User: The target is the RNase NYN domain of human KHNYN.
Target sequence: LRHIVIDGSNVAMVHGLQHYFSSRGIAIAVQYFWDRGHRDITVFVPQWRFSKDAKVRESHFLQKLYSLSLLSLTPSRVMDGKRISSYDDRFMVKLAEETDGIIVSNDQFRDLAEESEKWMAIIRERLLPFTFVGNLFMVPDDPLGRNGPTLDE
Starting nanobody, numbered sequentially along the chain: EVQLVESGGGLVQPGGSLRLSCAASGFTFRFYTMSWVRQAPGKGLEWIGRIIGNGYTDYNPSLKSLVTISRDNSKNTLYLQMNSLRAEDTATYYCARPKYPSAGPPELVLRYLAYWGQGTTVTVSS

Model: Every structure and binding effect described here is predicted by computation, not measured.

User: The first candidate has valine in place of the binder's Phe31 and methionine in place of Asn54. Phe31 lies against target Phe91 and Lys94, and Asn54 hydrogen-bonds to target Gln47. What happens?

Model: The calculation disfavors the pair, so the starting nanobody remains the working design. No reliable pose emerges. Valine may be too short to replace the ring, but the two effects cannot be separated.

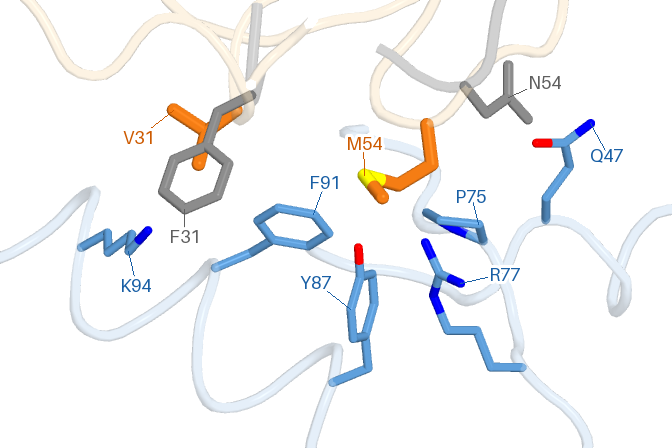
Valine in place of Phe31 and methionine in place of Asn54, with old side chains gray, new ones orange, and target residues, including Gln47, Phe91 and Lys94, blue. These views use one predicted model apiece and draw its polar contacts as dashes; some don't hold up in repeat predictions, and the text doesn't count them.

User: What about histidine in place of Tyr32, which grazes target Leu95 and Glu98, with tyrosine in place of Lys99, which forms a salt bridge with target Asp40?

Model: Together they are expected to hurt, and the binder's placement becomes uncertain. Tyrosine has no positive charge to offer the aspartate, a plausible cost, though the histidine may contribute.

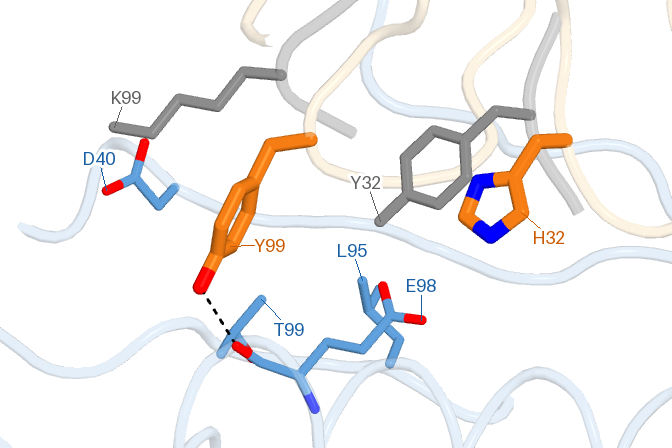
Histidine in place of Tyr32 and tyrosine in place of Lys99, with target Asp40, Leu95 and Glu98.

User: Binder Tyr100 rests against target His3, Asp40 and Thr99 and hydrogen-bonds to that aspartate. How does histidine in its place fare?

Model: It is disfavored, with no dependable pose. The smaller ring probably cannot supply both tyrosine's packing and the reach of its hydroxyl.

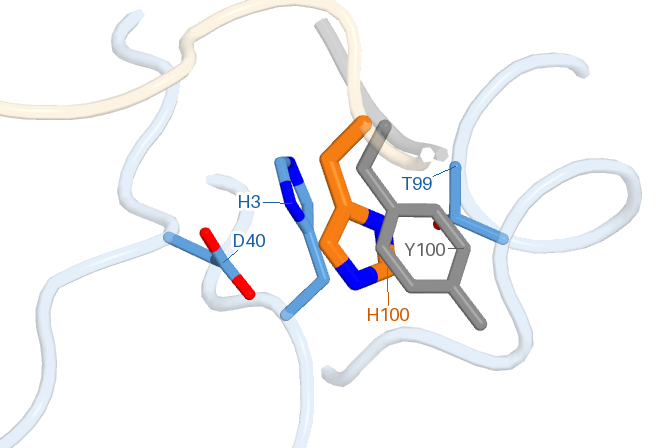
Histidine in place of Tyr100, with the old binder overlaid on the new pose beside target His3, Asp40 and Thr99.

User: Next is serine in place of both Ala103 and Gly104. Their backbones hydrogen-bond to target Leu71 and Tyr66, respectively.

Model: This candidate is favored and becomes the working design. Ser103 keeps the backbone bond, and Ser104 settles against target Ser69. Binder Ser102 gains a hydrogen bond to that serine, while binder Tyr112 bonds to the target's Ser67 backbone and touches its Leu68. Binder Asn54 loses its bond to target Gln47. The serines may steady this loop, CDR3, in a shape that suits their neighbors.

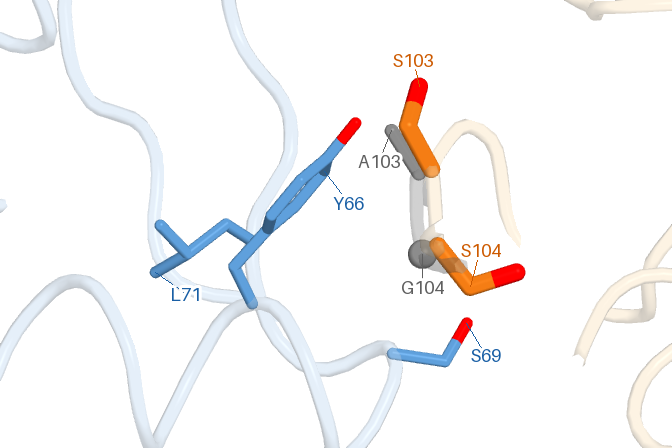
Serine in place of Ala103 and Gly104, with target Tyr66, Ser69 and Leu71.

User: And histidine in place of the new Ser103, whose backbone pairs with that of target Leu71?

Model: That is expected to hurt. The pose shifts, and His103 pairs with target Ser69 instead. Contacts form with target Pro75, Tyr87 and Lys94, but binder Thr28 loses its bonds to target Glu98 and the Lys99 salt bridge breaks. The ring seems too bulky for the original arrangement.

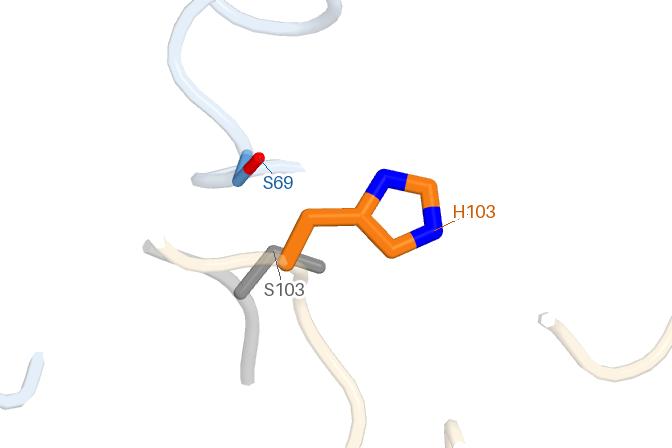
Histidine in place of Ser103, with the old binder overlaid on the new pose beside target Ser69.

User: What does alanine in place of Ser103 do at that same backbone contact?

Model: The calculation disfavors it. Alanine keeps the pairing and even packs against target Tyr66 and Leu73, yet binder Tyr32, Ser102 and Tyr112 lose hydrogen bonds to the target. Serine's value here may be indirect, through the loop's shape.

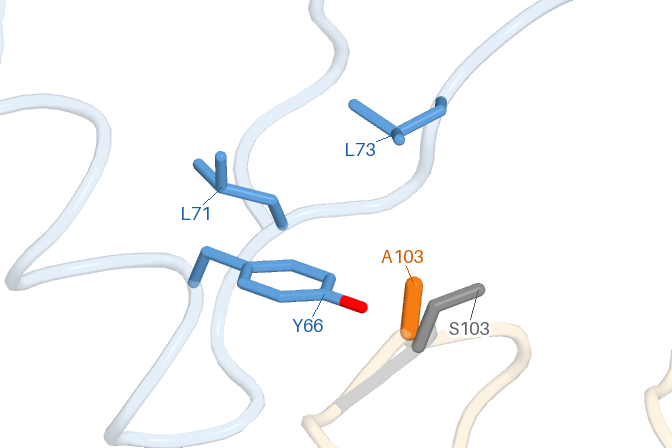
Alanine in place of Ser103, with target Tyr66, Leu71 and Leu73.

User: Binder Tyr112 bonds to the target's Ser67 backbone and lies against its Leu68 and Ser69. What about valine in its place?

Model: The prediction is about level, so tyrosine stays. Valine makes no lasting contact, and binder Pro101 and Ser102 lose hydrogen bonds. New packing by binder Ser102 and Ser103, on target Leu70 and Tyr66, may compensate.

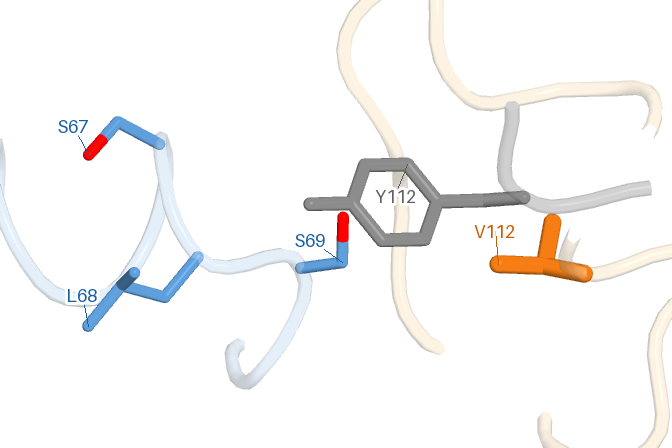
Valine in place of Tyr112, with target Ser67, Leu68 and Ser69.

User: Consider glutamine in place of Thr28, which hydrogen-bonds to target Glu98, plus methionine in place of Ser103, the backbone partner of target Leu71.

Model: They are strongly disfavored, and no trustworthy pose results. Longer side chains could disrupt either close polar contact, so the blame cannot be assigned.

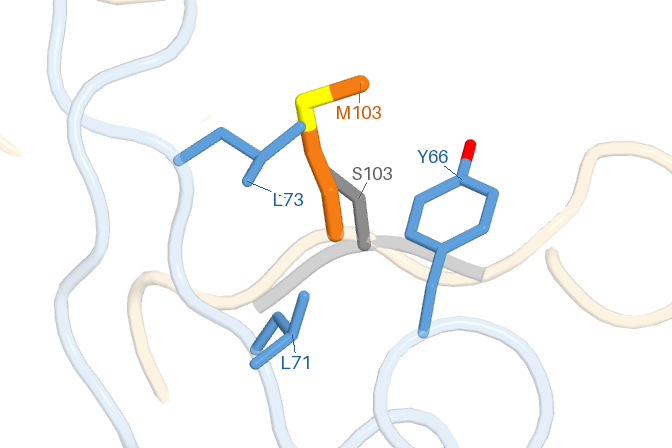
Methionine in place of Ser103, with target Tyr66, Leu71 and Leu73.

User: How about threonine in place of Tyr100 and valine in place of Tyr112? The first ring touches target His3, Asp40 and Thr99, the second target Ser67 through Ser69.

Model: This is expected to hurt badly, and the complex cannot be modelled with confidence. Since the valine alone is roughly neutral, losing Tyr100 is the likelier cause, in keeping with the histidine result at that position.

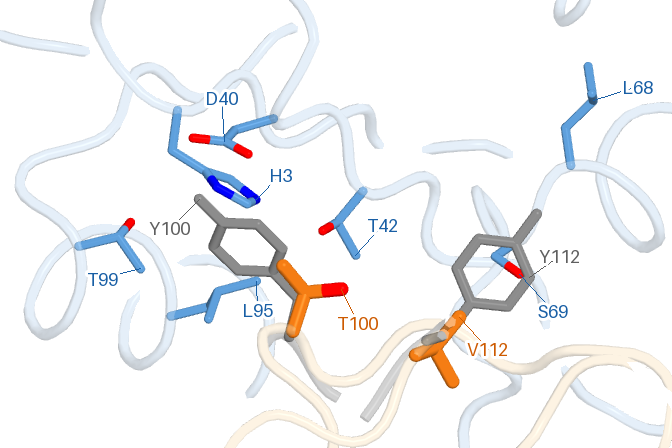
Threonine in place of Tyr100 and valine in place of Tyr112, with target His3, Asp40, Leu68, Ser69 and Thr99.

User: Binder Ser102 hydrogen-bonds to the backbone and side chain of target Ser69. What does threonine in its place do?

Model: It is strongly favored and joins the working design. Thr102 keeps those bonds and adds packing against target Thr42, Ser69, Leu70 and Leu71. Its extra methyl group probably fills a small space while the hydroxyl goes on bonding.

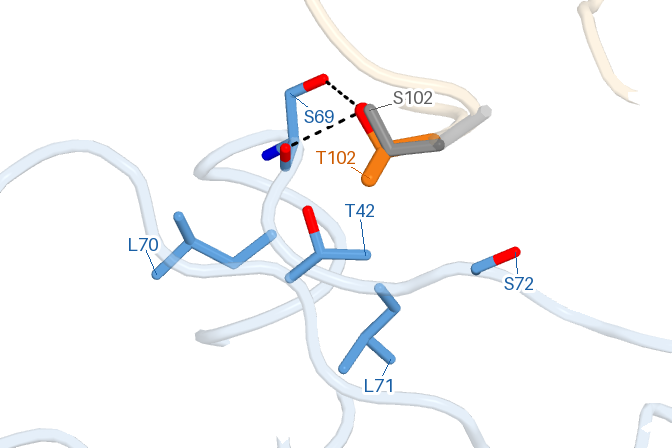
Threonine in place of Ser102, with target Thr42 and Ser69 through Ser72.

User: And leucine in place of Ser104, which sits against target Ser69?

Model: The calculation heavily disfavors it and finds no reliable pose. A large hydrophobic side chain may not fit where the loop runs so close to the target.

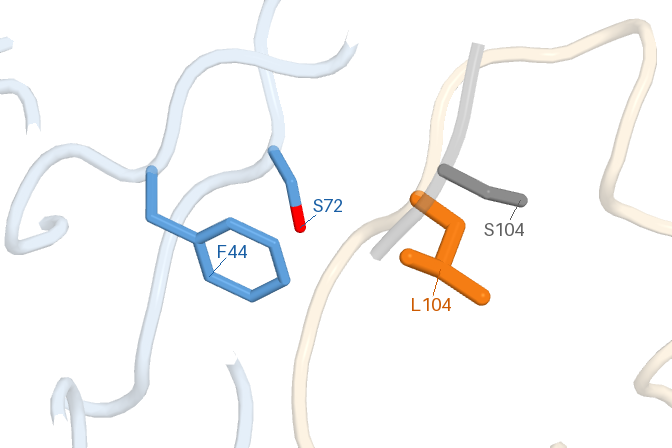
Leucine in place of Ser104, with the old binder overlaid on the new pose beside target Phe44 and Ser72.

User: What about phenylalanine in place of Tyr56, a CDR2 residue with no stable target contact?

Model: It is expected to make little difference and is not kept. Phenylalanine does not engage the target either, so the hydroxyl appears dispensable.

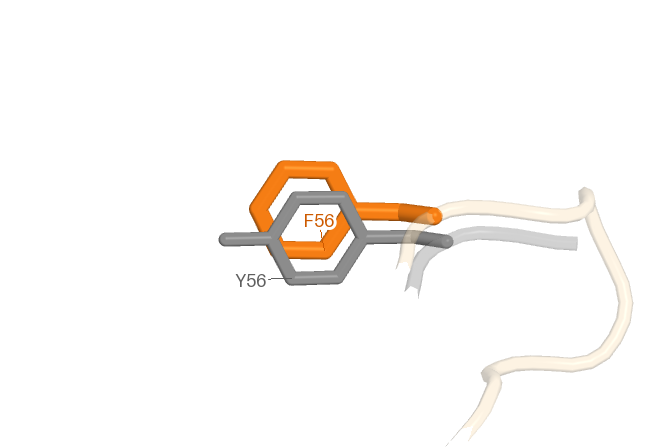
Phenylalanine in place of Tyr56, with no target residue near enough to draw.

User: Next come methionine in place of Thr102 and lysine in place of Ser104. Both old residues touch target Ser69, and the threonine also meets target Thr42, Leu70 and Leu71.

Model: The pair is strongly disfavored, leaving the pose unresolved. Methionine lacks the bonding hydroxyl, and either long side chain could crowd the site.

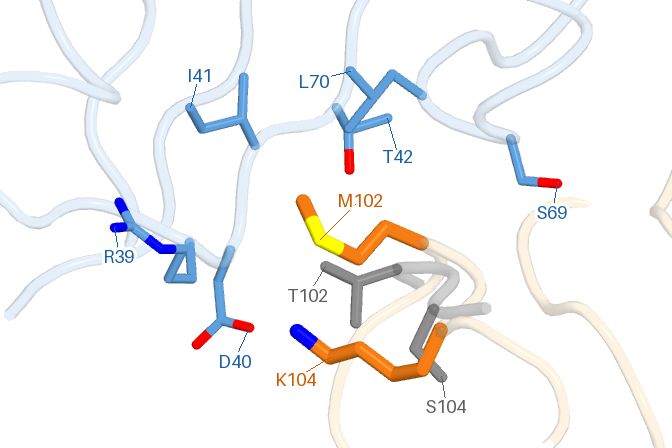
Methionine in place of Thr102 and lysine in place of Ser104, with the old binder overlaid on the new pose beside target Asp40, Thr42, Ser69 and Leu70.

User: How does phenylalanine in place of Ile52 fare alongside isoleucine in place of Tyr56? Neither old residue consistently touches the target.

Model: They are expected to help, and both enter the working design. Neither new residue makes a steady contact, so the interface does not explain the gain, and neither can be credited alone.

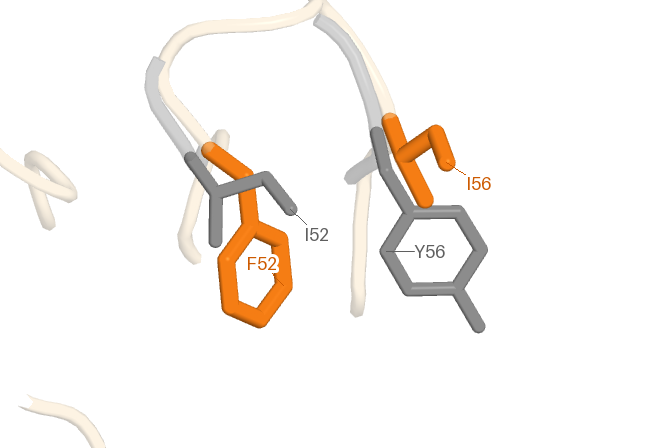
Phenylalanine in place of Ile52 and isoleucine in place of Tyr56, with no target residue near enough to draw.

User: What about serine in place of Thr102, nestled among target Thr42 and Ser69 through Leu71, with glutamate in place of Leu108, which leans on target Ser67?

Model: The calculation disfavors this by a wide margin. Ser102 keeps its hydrogen bonds but no longer packs against target Thr42 or Leu71, and Glu108 only brushes target Ser67. Binder Tyr100, Pro101 and Tyr112 also lose contacts. Given threonine's earlier gain, the missing methyl probably matters, and glutamate may add to the cost.

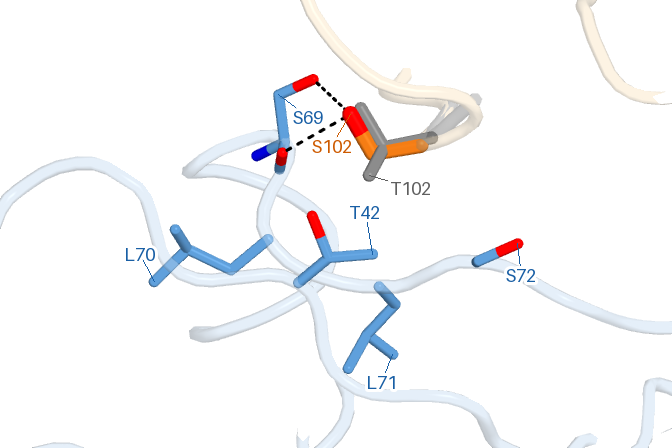
Serine in place of Thr102, with target Thr42 and Ser69 through Ser72.

User: Suppose glutamate in place of Leu108 comes instead with alanine in place of Ser103. The old residues contact target Ser67 and Leu71, respectively.

Model: That is expected to hurt. Ala103 retains the backbone pairing, but Glu108 hardly reaches target Ser67. Despite some new contacts, binder Thr28 and Tyr112 lose hydrogen bonds, and binder Pro101 leaves target Phe91. Alanine is disfavored alone, so glutamate's share is unclear.

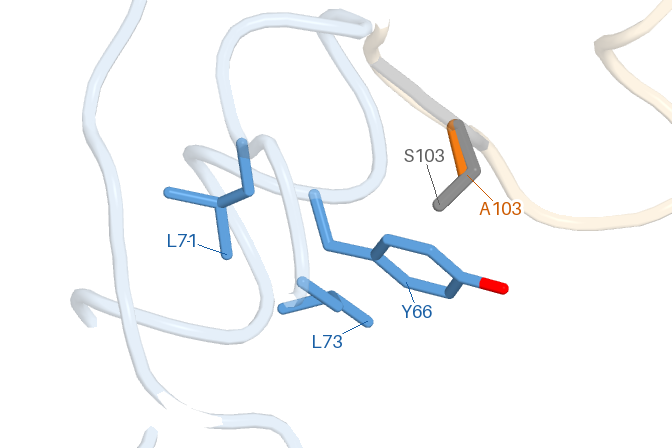
Alanine in place of Ser103, with target Tyr66, Leu71 and Leu73.

User: And tryptophan in place of Thr102, which bonds to target Ser69 and fits against target Thr42, Leu70 and Leu71?

Model: It is heavily disfavored, with no credible placement. The indole is probably far too large for a space that suits threonine, and the hydroxyl is gone.

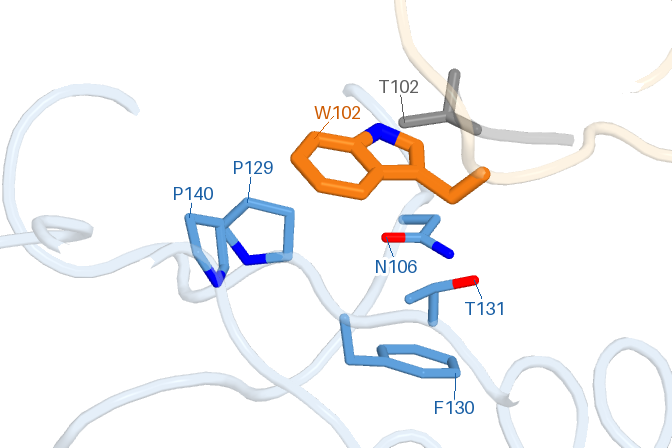
Tryptophan in place of Thr102, with the old binder overlaid on the new pose beside target Asn106, Pro129, Phe130, Thr131 and Pro140.

User: What follows from asparagine in place of Lys99, the salt-bridge partner of target Asp40, and tyrosine in place of Ser103, which pairs with target Leu71?

Model: They are expected to hurt greatly, and the pose is uncertain. The lost charge, the added bulk or both could be responsible.

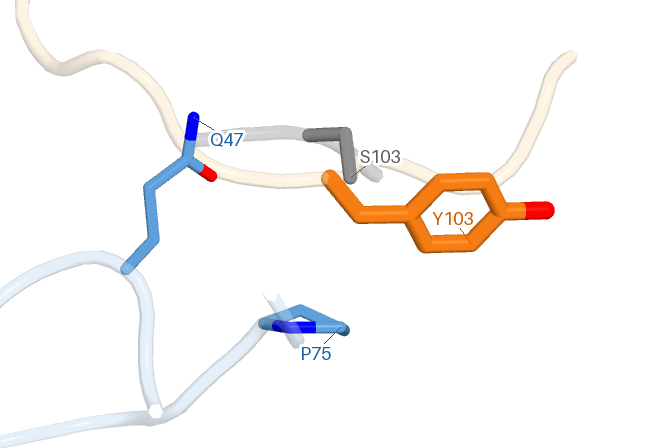
Tyrosine in place of Ser103, with the old binder overlaid on the new pose beside target Gln47 and Pro75.

User: How about alanine in place of Ser103 and glycine in place of Ser104? The first pairs with target Leu71, while the second now bonds through its backbone to target Tyr66 and touches target Ser69.

Model: This reversal is disfavored. The backbone bonds survive, but Gly104 no longer touches target Ser69, and binder Leu108 and Tyr112 lose contacts along target Ser67 and Leu68. Again, the serines seem to support the rest of the loop.

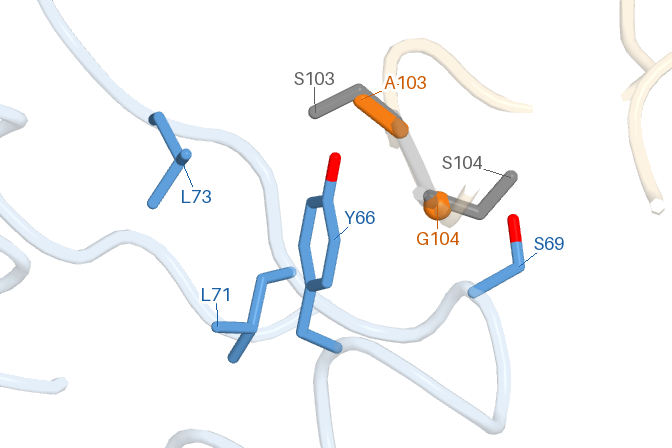
Alanine in place of Ser103 and glycine in place of Ser104, with target Tyr66, Ser69, Leu71 and Leu73.

User: Which design comes out best overall?

Model: The one carrying Phe52, Ile56, Thr102, Ser103 and Ser104, which has a confidently predicted interface and is strongly favored over the start: EVQLVESGGGLVQPGGSLRLSCAASGFTFRFYTMSWVRQAPGKGLEWIGRIFGNGITDYNPSLKSLVTISRDNSKNTLYLQMNSLRAEDTATYYCARPKYPTSSPPELVLRYLAYWGQGTTVTVSS

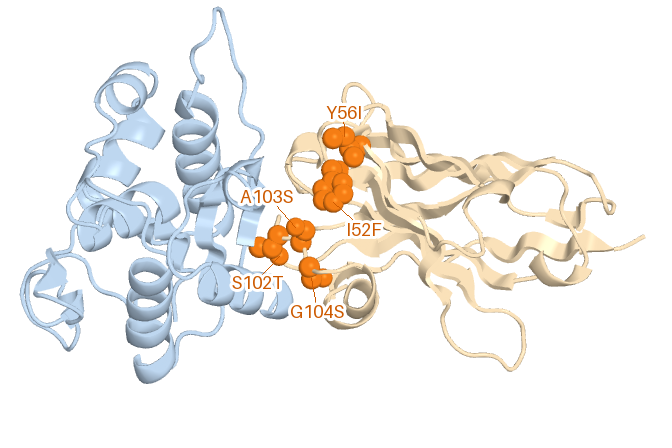
The whole final complex, with the target pale blue, the binder pale orange and side chains that differ from the start as orange spheres.

User: What does this target want from a binder?

Model: The predictions favor a CDR3 that lies closely along target Tyr66 through Ser72, using backbone hydrogen bonds and small polar side chains. Threonine at binder position 102 is the clearest preference, combining a hydroxyl for target Ser69 with compact packing. Serine is favored at 103 and works alongside serine at 104.

Around that core, the models support keeping binder Tyr100 and, less certainly, the positive Lys99, both directed at target Asp40. Binder Phe31 and Pro101 offer nonpolar surface to the target helix bearing Phe91, Lys94 and Leu95, and binder Thr28 hydrogen-bonds to its Glu98. Binder Pro105, Leu108 and Tyr112 cover target Tyr66 through Ser69, although valine is tolerated at 112. The binder's Phe52 and Ile56 are favored as a pair, for no evident structural reason.

The calculations argue against shrinking binder Tyr100 and against long or bulky side chains at binder positions 102 to 104, where every candidate carrying one is disfavored.